# Fitting a helical minibinder to the strands of a DUF2147 protein

The site posed a problem of mixed chemistry. On the target, a DUF2147 domain-containing protein from Alphaproteobacteria, a set of strands and their adjoining loops placed nonpolar side chains close to lysines, acidic residues and backbone groups able to form hydrogen bonds. Covering nonpolar surface is generally favorable, but taking water away from a polar group carries a cost unless a new partner replaces it. A helical binder, whose backbone hydrogen bonds are mostly internal, had to meet both demands with its side chains.

Target sequence: MVAVTALALGLAAGAGAARASEDATGTWRMSNGKVTVRVAHCGQGLCGRVVALKKPHDGKGRPRLDKENPNPALRSRPVIGLTILSNMKASGKGTWSGTIYNPDDGNTYSSSMQLLGPSTMKVNGCVAGVLCKSLKFIRVD

Starting minibinder, 71 residues: DALERVLRLVEELRELAKTSESEKEVENFAKEIVKELNEIEDLDGKIAYGILNELGEIYEEARRRIKKLKQ

Here is the predicted structure of the unmutated complex.
């Protein structure tokens, strides 16, 4: 006369794991306002998709496009909607590693994300394994 | 100007990379340049990543040369 309660409330373990992933999930804006990214689960890791830009249109009023993409067939894609953080797998406490795509130059870099606090995250784009440009993101949701 | 300083440091690294026999020395110099690059506010991302890519190329070329010296 009771078994349902125990099974339904096995949430503590699952909730803990989900909250660790959810701590990095959400909507994050670069500290200079330039890009806003939605981080969500994808496959066995996290992905980040562009949801807003400070300058969403080019000088002729058209949506900003993925014009620098090395694949000509992809150059007509809007930047808003692109997945730019990919395959971000947990790599330590509050850290993830994967790749970041920069539509400004069409290049993909190795990347890490590190929570600095509940609403602050550092995102790196790296070359040569050790030389990293750092970007600060602030949670907006 | 902070960007002008970074560009001068890149040229100094290029010269160091030609003669250094220490991967760590070249790596450390490159990392100091990246540290200064990261401190420039409102730098155009295309310029910032262009500099980052150039630093990566200099470091990798030096690393390959130095490894050949040690064979």
């Amino acid at each position: 006369m009771v078994a349902v309660t125990a099974l339904a409330l096995g949430l503590a373990a699952g909730a803990g794991a989900a909250r660790a992933s959810e701590d990095a999930t959400g909507t994050w804006r670069m500290s200079n306002g330039k890009v806003t990214v939605r981080v969500a689960h994808c496959g066995q890791g996290l992905c980040g998709r562009v949801v807003a830009l400070k300058k969403p249109h080019d000088g002729k009023g058209r949506p900003r496009l993925d014009k620098e993409n090395p694949n000509p067939a992809l150059r007509s894609r809007p930047v808003i909607g692109l997945t730019i953080l990919s395959n971000m797998k947990a790599s330590g406490k509050g850290t993830w590693s994967g790749t970041i795509y920069n539509p400004d130059d069409g290049n993909t870099y190795s990347s890490s994300m590190q929570l600095l606090g509940p609403s602050t995250m550092k995102v790196n784009g790296c070359v040569a394994g050790v030389l990293c440009k750092s970007l600060k993101f602030i949670r907006v949701d | 100007d902070a960007l002008e300083r970074v560009l001068r440091l890149v040229e100094e690294l290029r010269e160091l990379a030609k003669t250094s026999e220490s991967e760590k020395e070249v790596e450390n110099f490159a990392k100091e340049i990246v540290k200064e690059l990261n401190e420039i506010e409102d730098l155009d991302g295309k310029i910032a990543y262009g500099i980052l890519n150039e630093l990566g190329e200099i470091y990798e070329e030096a690393r390959r040369r130095i490894k050949k010296l040690k064979q």

All structures and outcomes here were computed rather than measured, so they are plausible predictions that no experiment has confirmed. Each trial changed the best design so far, called the incumbent, and was compared with it.

## Helix 2 and the start of helix 3

Trial 1 combined E27Q in helix 2 with A48L in helix 3, and the pair was disfavored by the calculation. The binder's Gln27 lay against target Val130, as the glutamate had, and Leu48 kept the alanine's contact with target Lys133. That lysine gained a backbone hydrogen bond from binder Asn38 but lost contact with binder Leu37. The larger leucine may have disturbed the packing around the lysine, although neither change was tested alone.

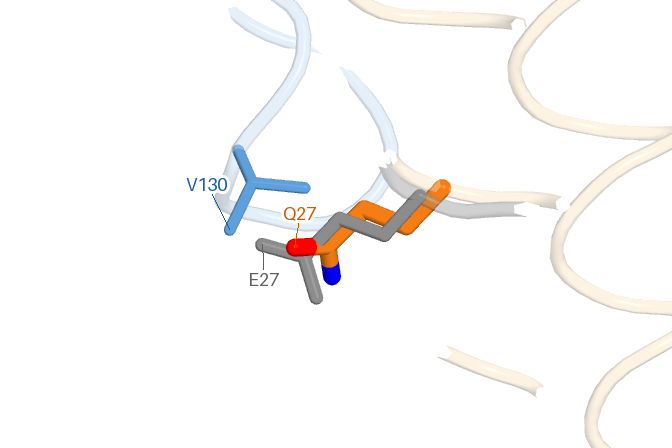
E27Q beside target Val130, with the old side chain in gray, the new one in orange and the target in blue. In every panel, a dashed line is a polar contact in that particular model; the text follows the consensus of the predictions, so the two can differ.

Trial 2 made E27K/A30V, both in helix 2, and predicted affinity fell. The binder's Lys27 gave up the glutamate's contact with target Val130, and Val30 only grazed target Leu131, where alanine had sat snugly. Binder Lys31, Val34 and Leu37 also lost contacts, while Tyr49 and Leu52 in helix 3 gained some. The pattern suggested that helix 2 had tilted away from the target, through either change or both.

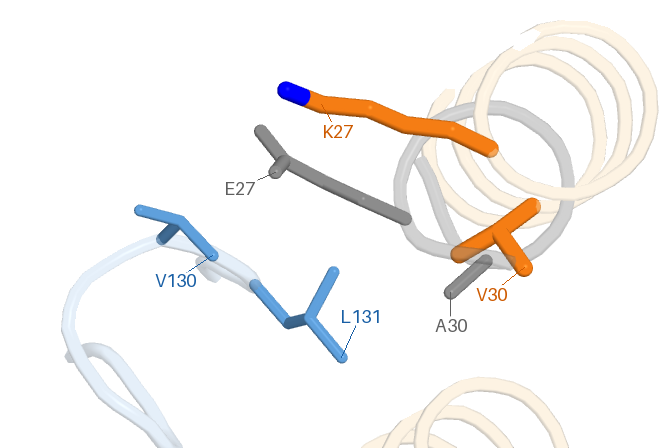
E27K/A30V with target Val130 and Leu131.

## Helix 3 opposite target Tyr109

Trial 3, Y49K in helix 3, was predicted to weaken binding greatly. The binder's Tyr49 had rested against target Tyr109 and Lys133, and with lysine in its place the model could not position the binder reliably. An aromatic ring can cover both another ring and the hydrocarbon stem of a lysine. The change removed that flat surface and probably brought a positive charge close to the target's own.

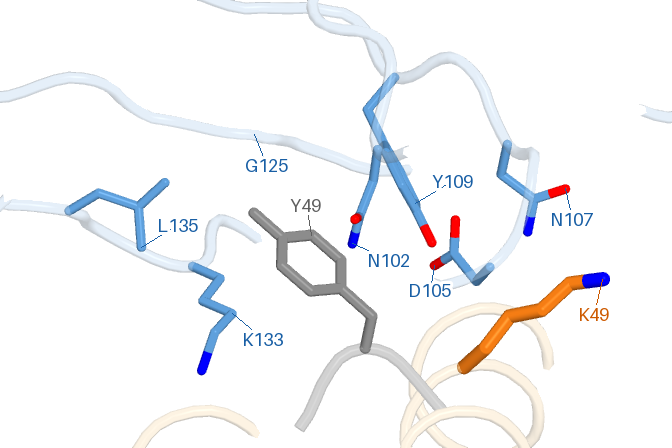
Y49K among target residues including Asp105, Tyr109 and Lys133.

In trial 4, Y49N scored below the incumbent. The binder's small, neutral asparagine only brushed target Asn102, Asp105, Tyr109 and Lys133, apparently too short to replace the ring's packing. Elsewhere, binder Leu37 left target Lys133, and the salt bridge from binder Lys46 to target Glu68 was lost.

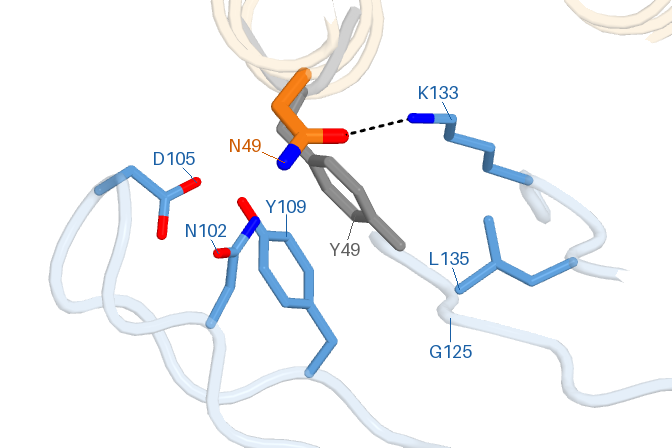
Y49N with nearby target residues, including Asn102, Asp105, Tyr109 and Lys133.

Trial 5 made Y49I/N53M, a turn apart on helix 3, and predicted affinity fell sharply. The binder's Ile49 made only glancing contact with target Asn102, Asp105 and Tyr109. Binder Asn53 had both packed against and hydrogen-bonded to target Tyr109, whereas methionine merely skimmed that tyrosine and its neighbors Asn107 and Val127. The salt bridge to target Glu68 disappeared again. Nonpolar character alone seemed a poor substitute for shape and a hydrogen bond, though the cost could not be divided between the changes.

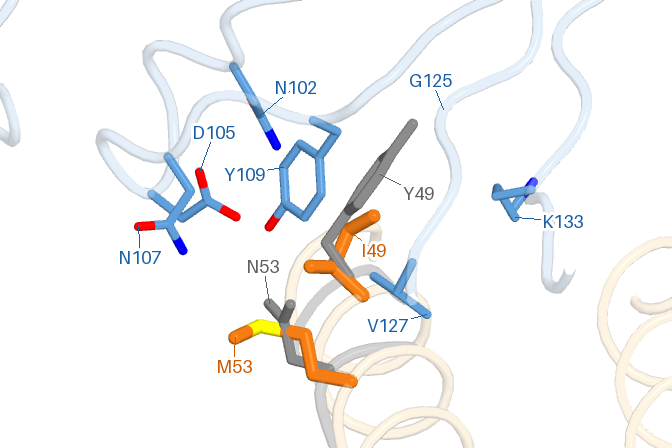
Y49I/N53M facing target residues including Asn102, Asn107, Tyr109 and Val127.

## Helix 2 along target Leu131 and Lys133

Trial 6, V34W in helix 2, was strongly disfavored by the calculation. The binder's Val34 had packed against target Leu131, and the tryptophan variant had no dependable bound arrangement. A likely explanation was that the gap between helix and strand could hold a compact branched side chain but not a rigid double ring.

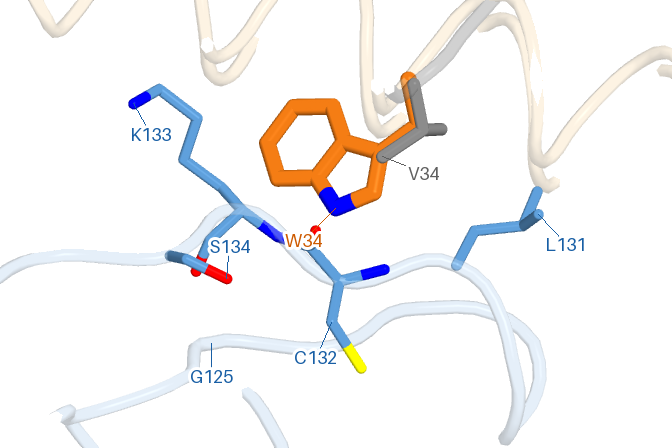
V34W superimposed on the earlier design's pose, near target Leu131, Cys132, Lys133 and Ser134.

With L37M, a turn farther along helix 2, trial 7 gave a design less likely to bind, by the model. The binder's leucine had leaned on target Lys133, while methionine found no lasting partner. The two are similar in size and both nonpolar, so the difference may have come from methionine's unbranched, more flexible chain.

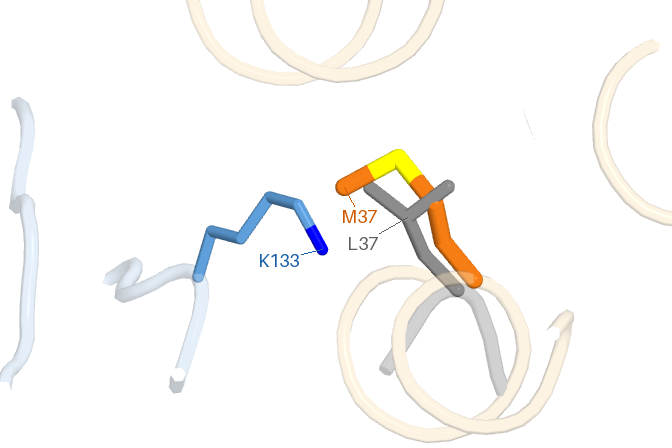
L37M beside target Lys133.

## Both helices around target Lys133

Trial 8 made Y49W in helix 3, and predicted affinity rose. The binder's tryptophan kept the tyrosine's contacts with target Tyr109 and Lys133 and also reached target Gly125, although binder Leu37 lost its contact with the lysine. Glycine has no side chain and can leave a shallow hollow on a strand, which the broader indole ring plausibly covered. That reading also fitted the poorer results with nonaromatic residues here. Y49W was carried forward in the new incumbent.

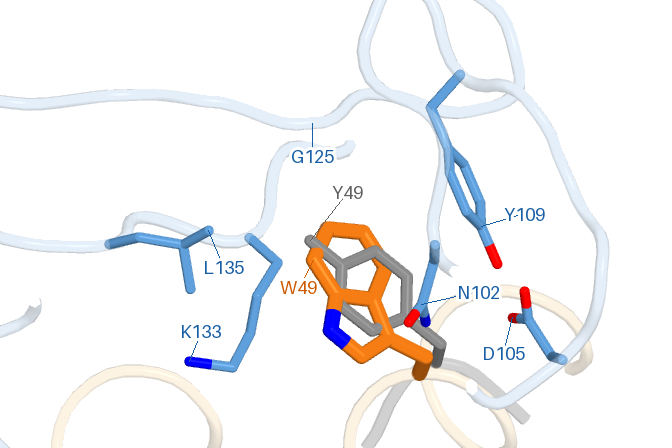
Y49W among target residues including Tyr109, Gly125 and Lys133.

Trial 9, V34I/N38D in helix 2, was predicted to strengthen binding. The binder's Ile34 stayed on target Leu131, which now also met binder Lys31 and Tyr59. Binder Asn38 had packed against target Lys133 and hydrogen-bonded to the backbone of target Cys132 and Ser134. Aspartate gave up the bond to Cys132, kept the one to Ser134, packed against Lys133 and Ser134, and formed a salt bridge with the lysine.

Charge pairing and a slightly fuller nonpolar fit were both reasonable explanations, and the trial did not separate them. The incumbent now carried V34I/N38D/Y49W.

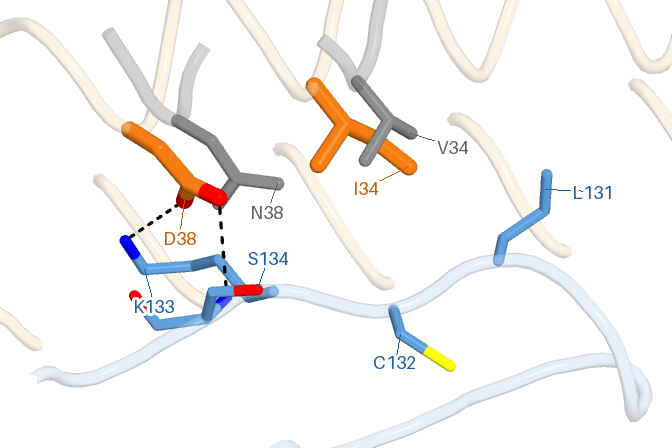
V34I/N38D along target Leu131, Cys132, Lys133 and Ser134.

In trial 10, A48S in helix 3 scored about level with the incumbent. The binder's Ala48 by now only grazed target Lys133, and serine formed a hydrogen bond to it. Such a bond often just replaces bonds to water, which may explain the lack of a gain. Alanine was retained.

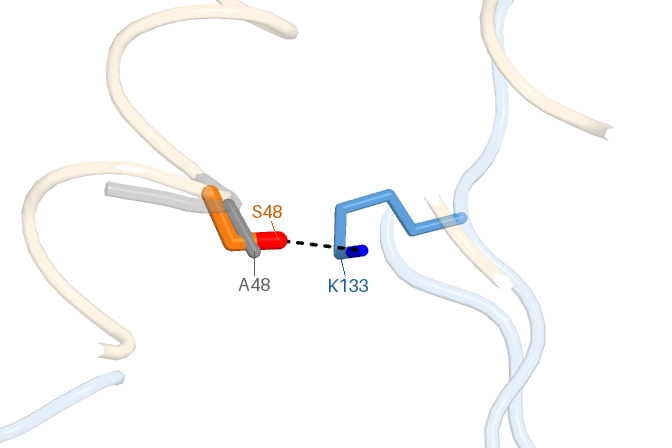
A48S beside target Lys133.

## The length of helix 3 and its neighbors

Trial 11 replaced two glycines in helix 3 with G45P/G56A and scored far below the incumbent. Both had made only faint contact. Now the binder's Pro45 pressed on target Lys34 and Asp104, and its Ala56 on target Val127. However, binder Lys31 lost target Leu131, and binder Trp49 lost a contact with target Asn102 that it had in the incumbent. The glycines may have allowed a close approach, or proline may have distorted the start of the helix. New contacts alone were no sign of improvement.

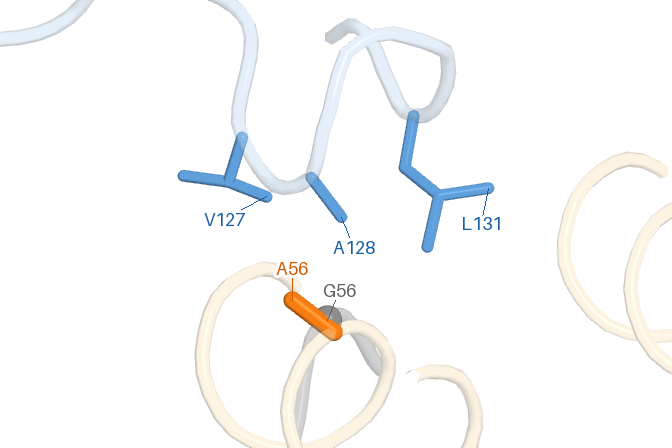
G56A near target Val127, Ala128 and Leu131.

Trial 12 changed both helices with K31H/W49I, and predicted affinity fell steeply. In the incumbent, binder Trp49 spanned target Asn102, Tyr109, Gly125, Lys133 and Leu135, whereas isoleucine scarcely reached target Asn102, Asp105 and Tyr109. Binder His31 kept the lysine's contact with target Leu131 and traded packing on Val130 for a hydrogen bond to its backbone. Binder Asp38 lost its bond to target Ser134. Removing the ring was the likelier cause, given the earlier changes at position 49, but it was not isolated here.

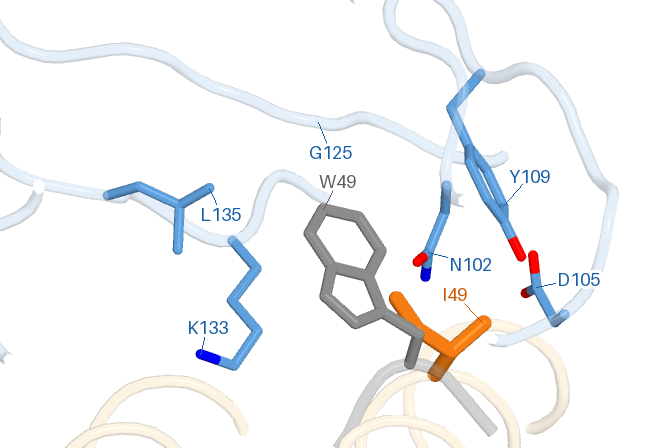
W49I with target residues including Asn102, Tyr109, Gly125 and Leu135.

Trial 13, L52S in the middle of helix 3, left the design much less likely to bind, by the model. The binder's leucine had touched target Val127, Leu131 and Lys133, and serine retained only the lysine. Binder Trp49 also slipped from target Asn102 and Leu135. A small polar side chain presumably left the nonpolar patch uncovered and loosened the seating of the neighboring ring.

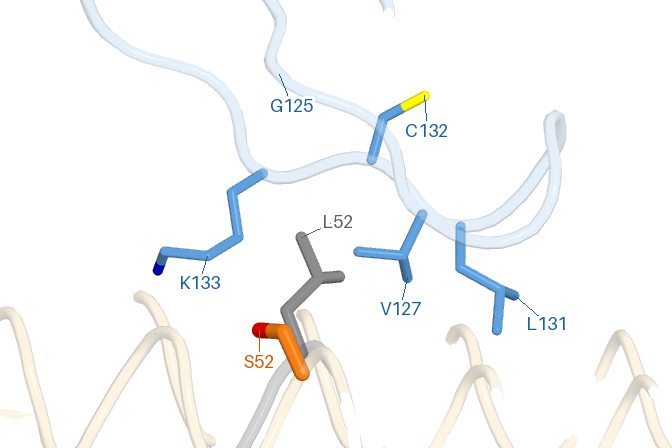
L52S opposite target residues including Val127, Leu131 and Lys133.

The calculation disfavored A48W, the helix 3 change in trial 14. Tryptophan lay against target Lys133, which alanine had hardly reached. At the same time, binder Asp38 lost its packing on that lysine and its hydrogen bond to target Ser134, and binder Trp49 lost target Leu135. Bulk at position 48 appeared to compete with existing interactions, consistent with the tolerated serine and with the disfavored pair containing A48L.

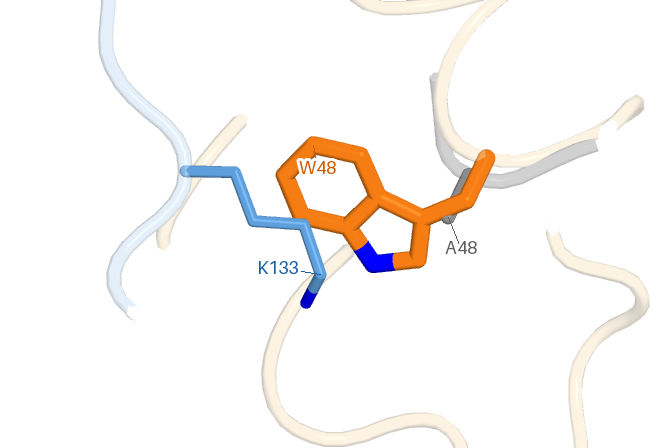
A48W beside target Lys133.

Trial 15, D44P/E60L, left predicted affinity essentially unchanged. Binder position 44, in the loop before helix 3, had no stable target contact as either aspartate or proline. Within the helix, Leu60 touched target Ala128 just as glutamate had, suggesting that either side chain offered enough hydrocarbon for so small a partner. Neither change was kept.

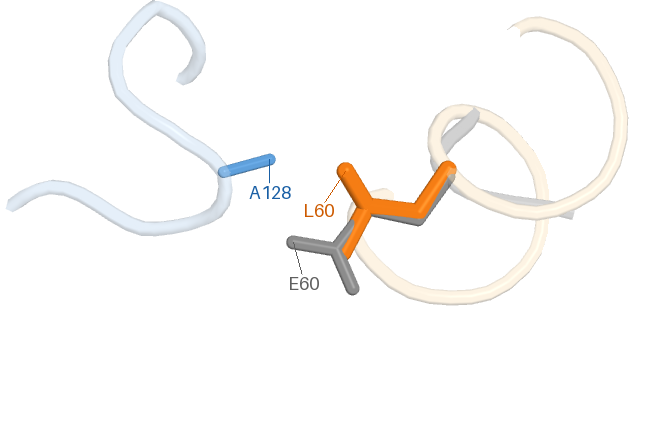
E60L beside target Ala128.

## Helix 3 near target Asn102 and Asp104

Trial 16, W49R, was predicted to weaken binding severely. The binder lost the ring that had stretched from target Asn102 and Tyr109 to Lys133 and Leu135, and no trustworthy placement emerged. Arginine has a flat end group, but it is charged and strongly hydrated. As with lysine in trial 3, lost aromatic packing and repulsion from target Lys133 were plausible causes.

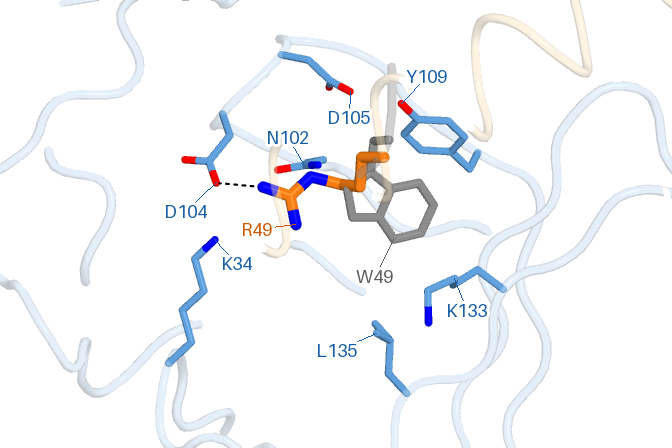
W49R among target residues including Asn102, Tyr109, Lys133 and Leu135.

In trial 17, G45D/W49Y in helix 3 scored below the incumbent. Where glycine had made little contact, binder Asp45 formed a salt bridge with target Lys34 but also lay against the like-charged target Asp104. Binder Tyr49 covered only target Tyr109 and Lys133. Binder Lys46 gained contact with target Asp104, while binder Leu52 lost target Leu131. The smaller ring probably contributed, in keeping with trial 8, and repulsion may have offset the new salt bridge.

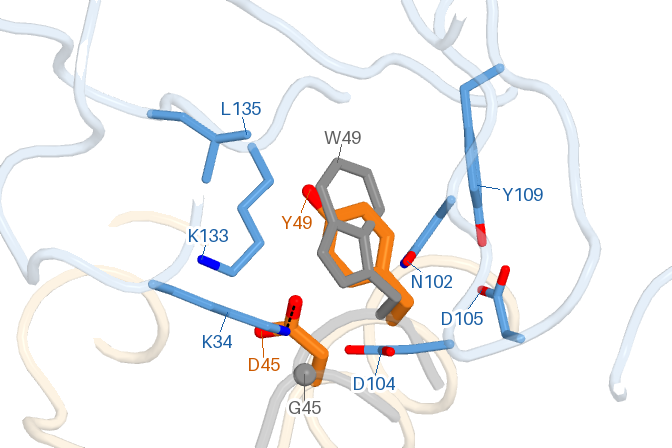
G45D/W49Y with target residues including Lys34, Asp104, Tyr109 and Lys133.

## The interface as a whole

The best design was the incumbent from trial 9, carrying V34I/N38D/Y49W. It scored far above the starting design, and its interface was predicted with confidence.

Final sequence: DALERVLRLVEELRELAKTSESEKEVENFAKEIIKELDEIEDLDGKIAWGILNELGEIYEEARRRIKKLKQ

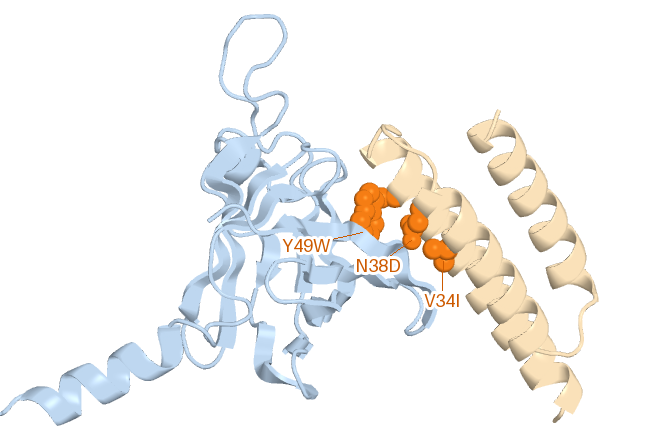
The final complex, with the target in pale blue, the binder in pale orange and the side chains changed by V34I/N38D/Y49W as orange spheres.

On the binder's helix 3, the predictions favored a broad aromatic ring at position 49, with tryptophan the best of those tried over target Tyr109, Gly125 and Lys133. They also favored leucine at 52 against target Val127 and Leu131. Binder Asn53 and Lys46 supplied polar links to target Tyr109 and Glu68, respectively, though their individual worth was untested.

On helix 2, the preferred combination was a compact branched residue at 34 against target Leu131, leucine at 37, and an aspartate at 38 that paired with target Lys133 while hydrogen-bonding to the strand's backbone.

The calculations argued against positive or nonaromatic residues at binder position 49, a small polar residue at 52, methionine at 37, and tryptophan at 34 or 48. Replacing the glycines at 45 and 56 together was also strongly disfavored. Overall, the predictions favored a binder that covered the target's nonpolar surface closely and gave its Lys133 a countercharge without crowding it.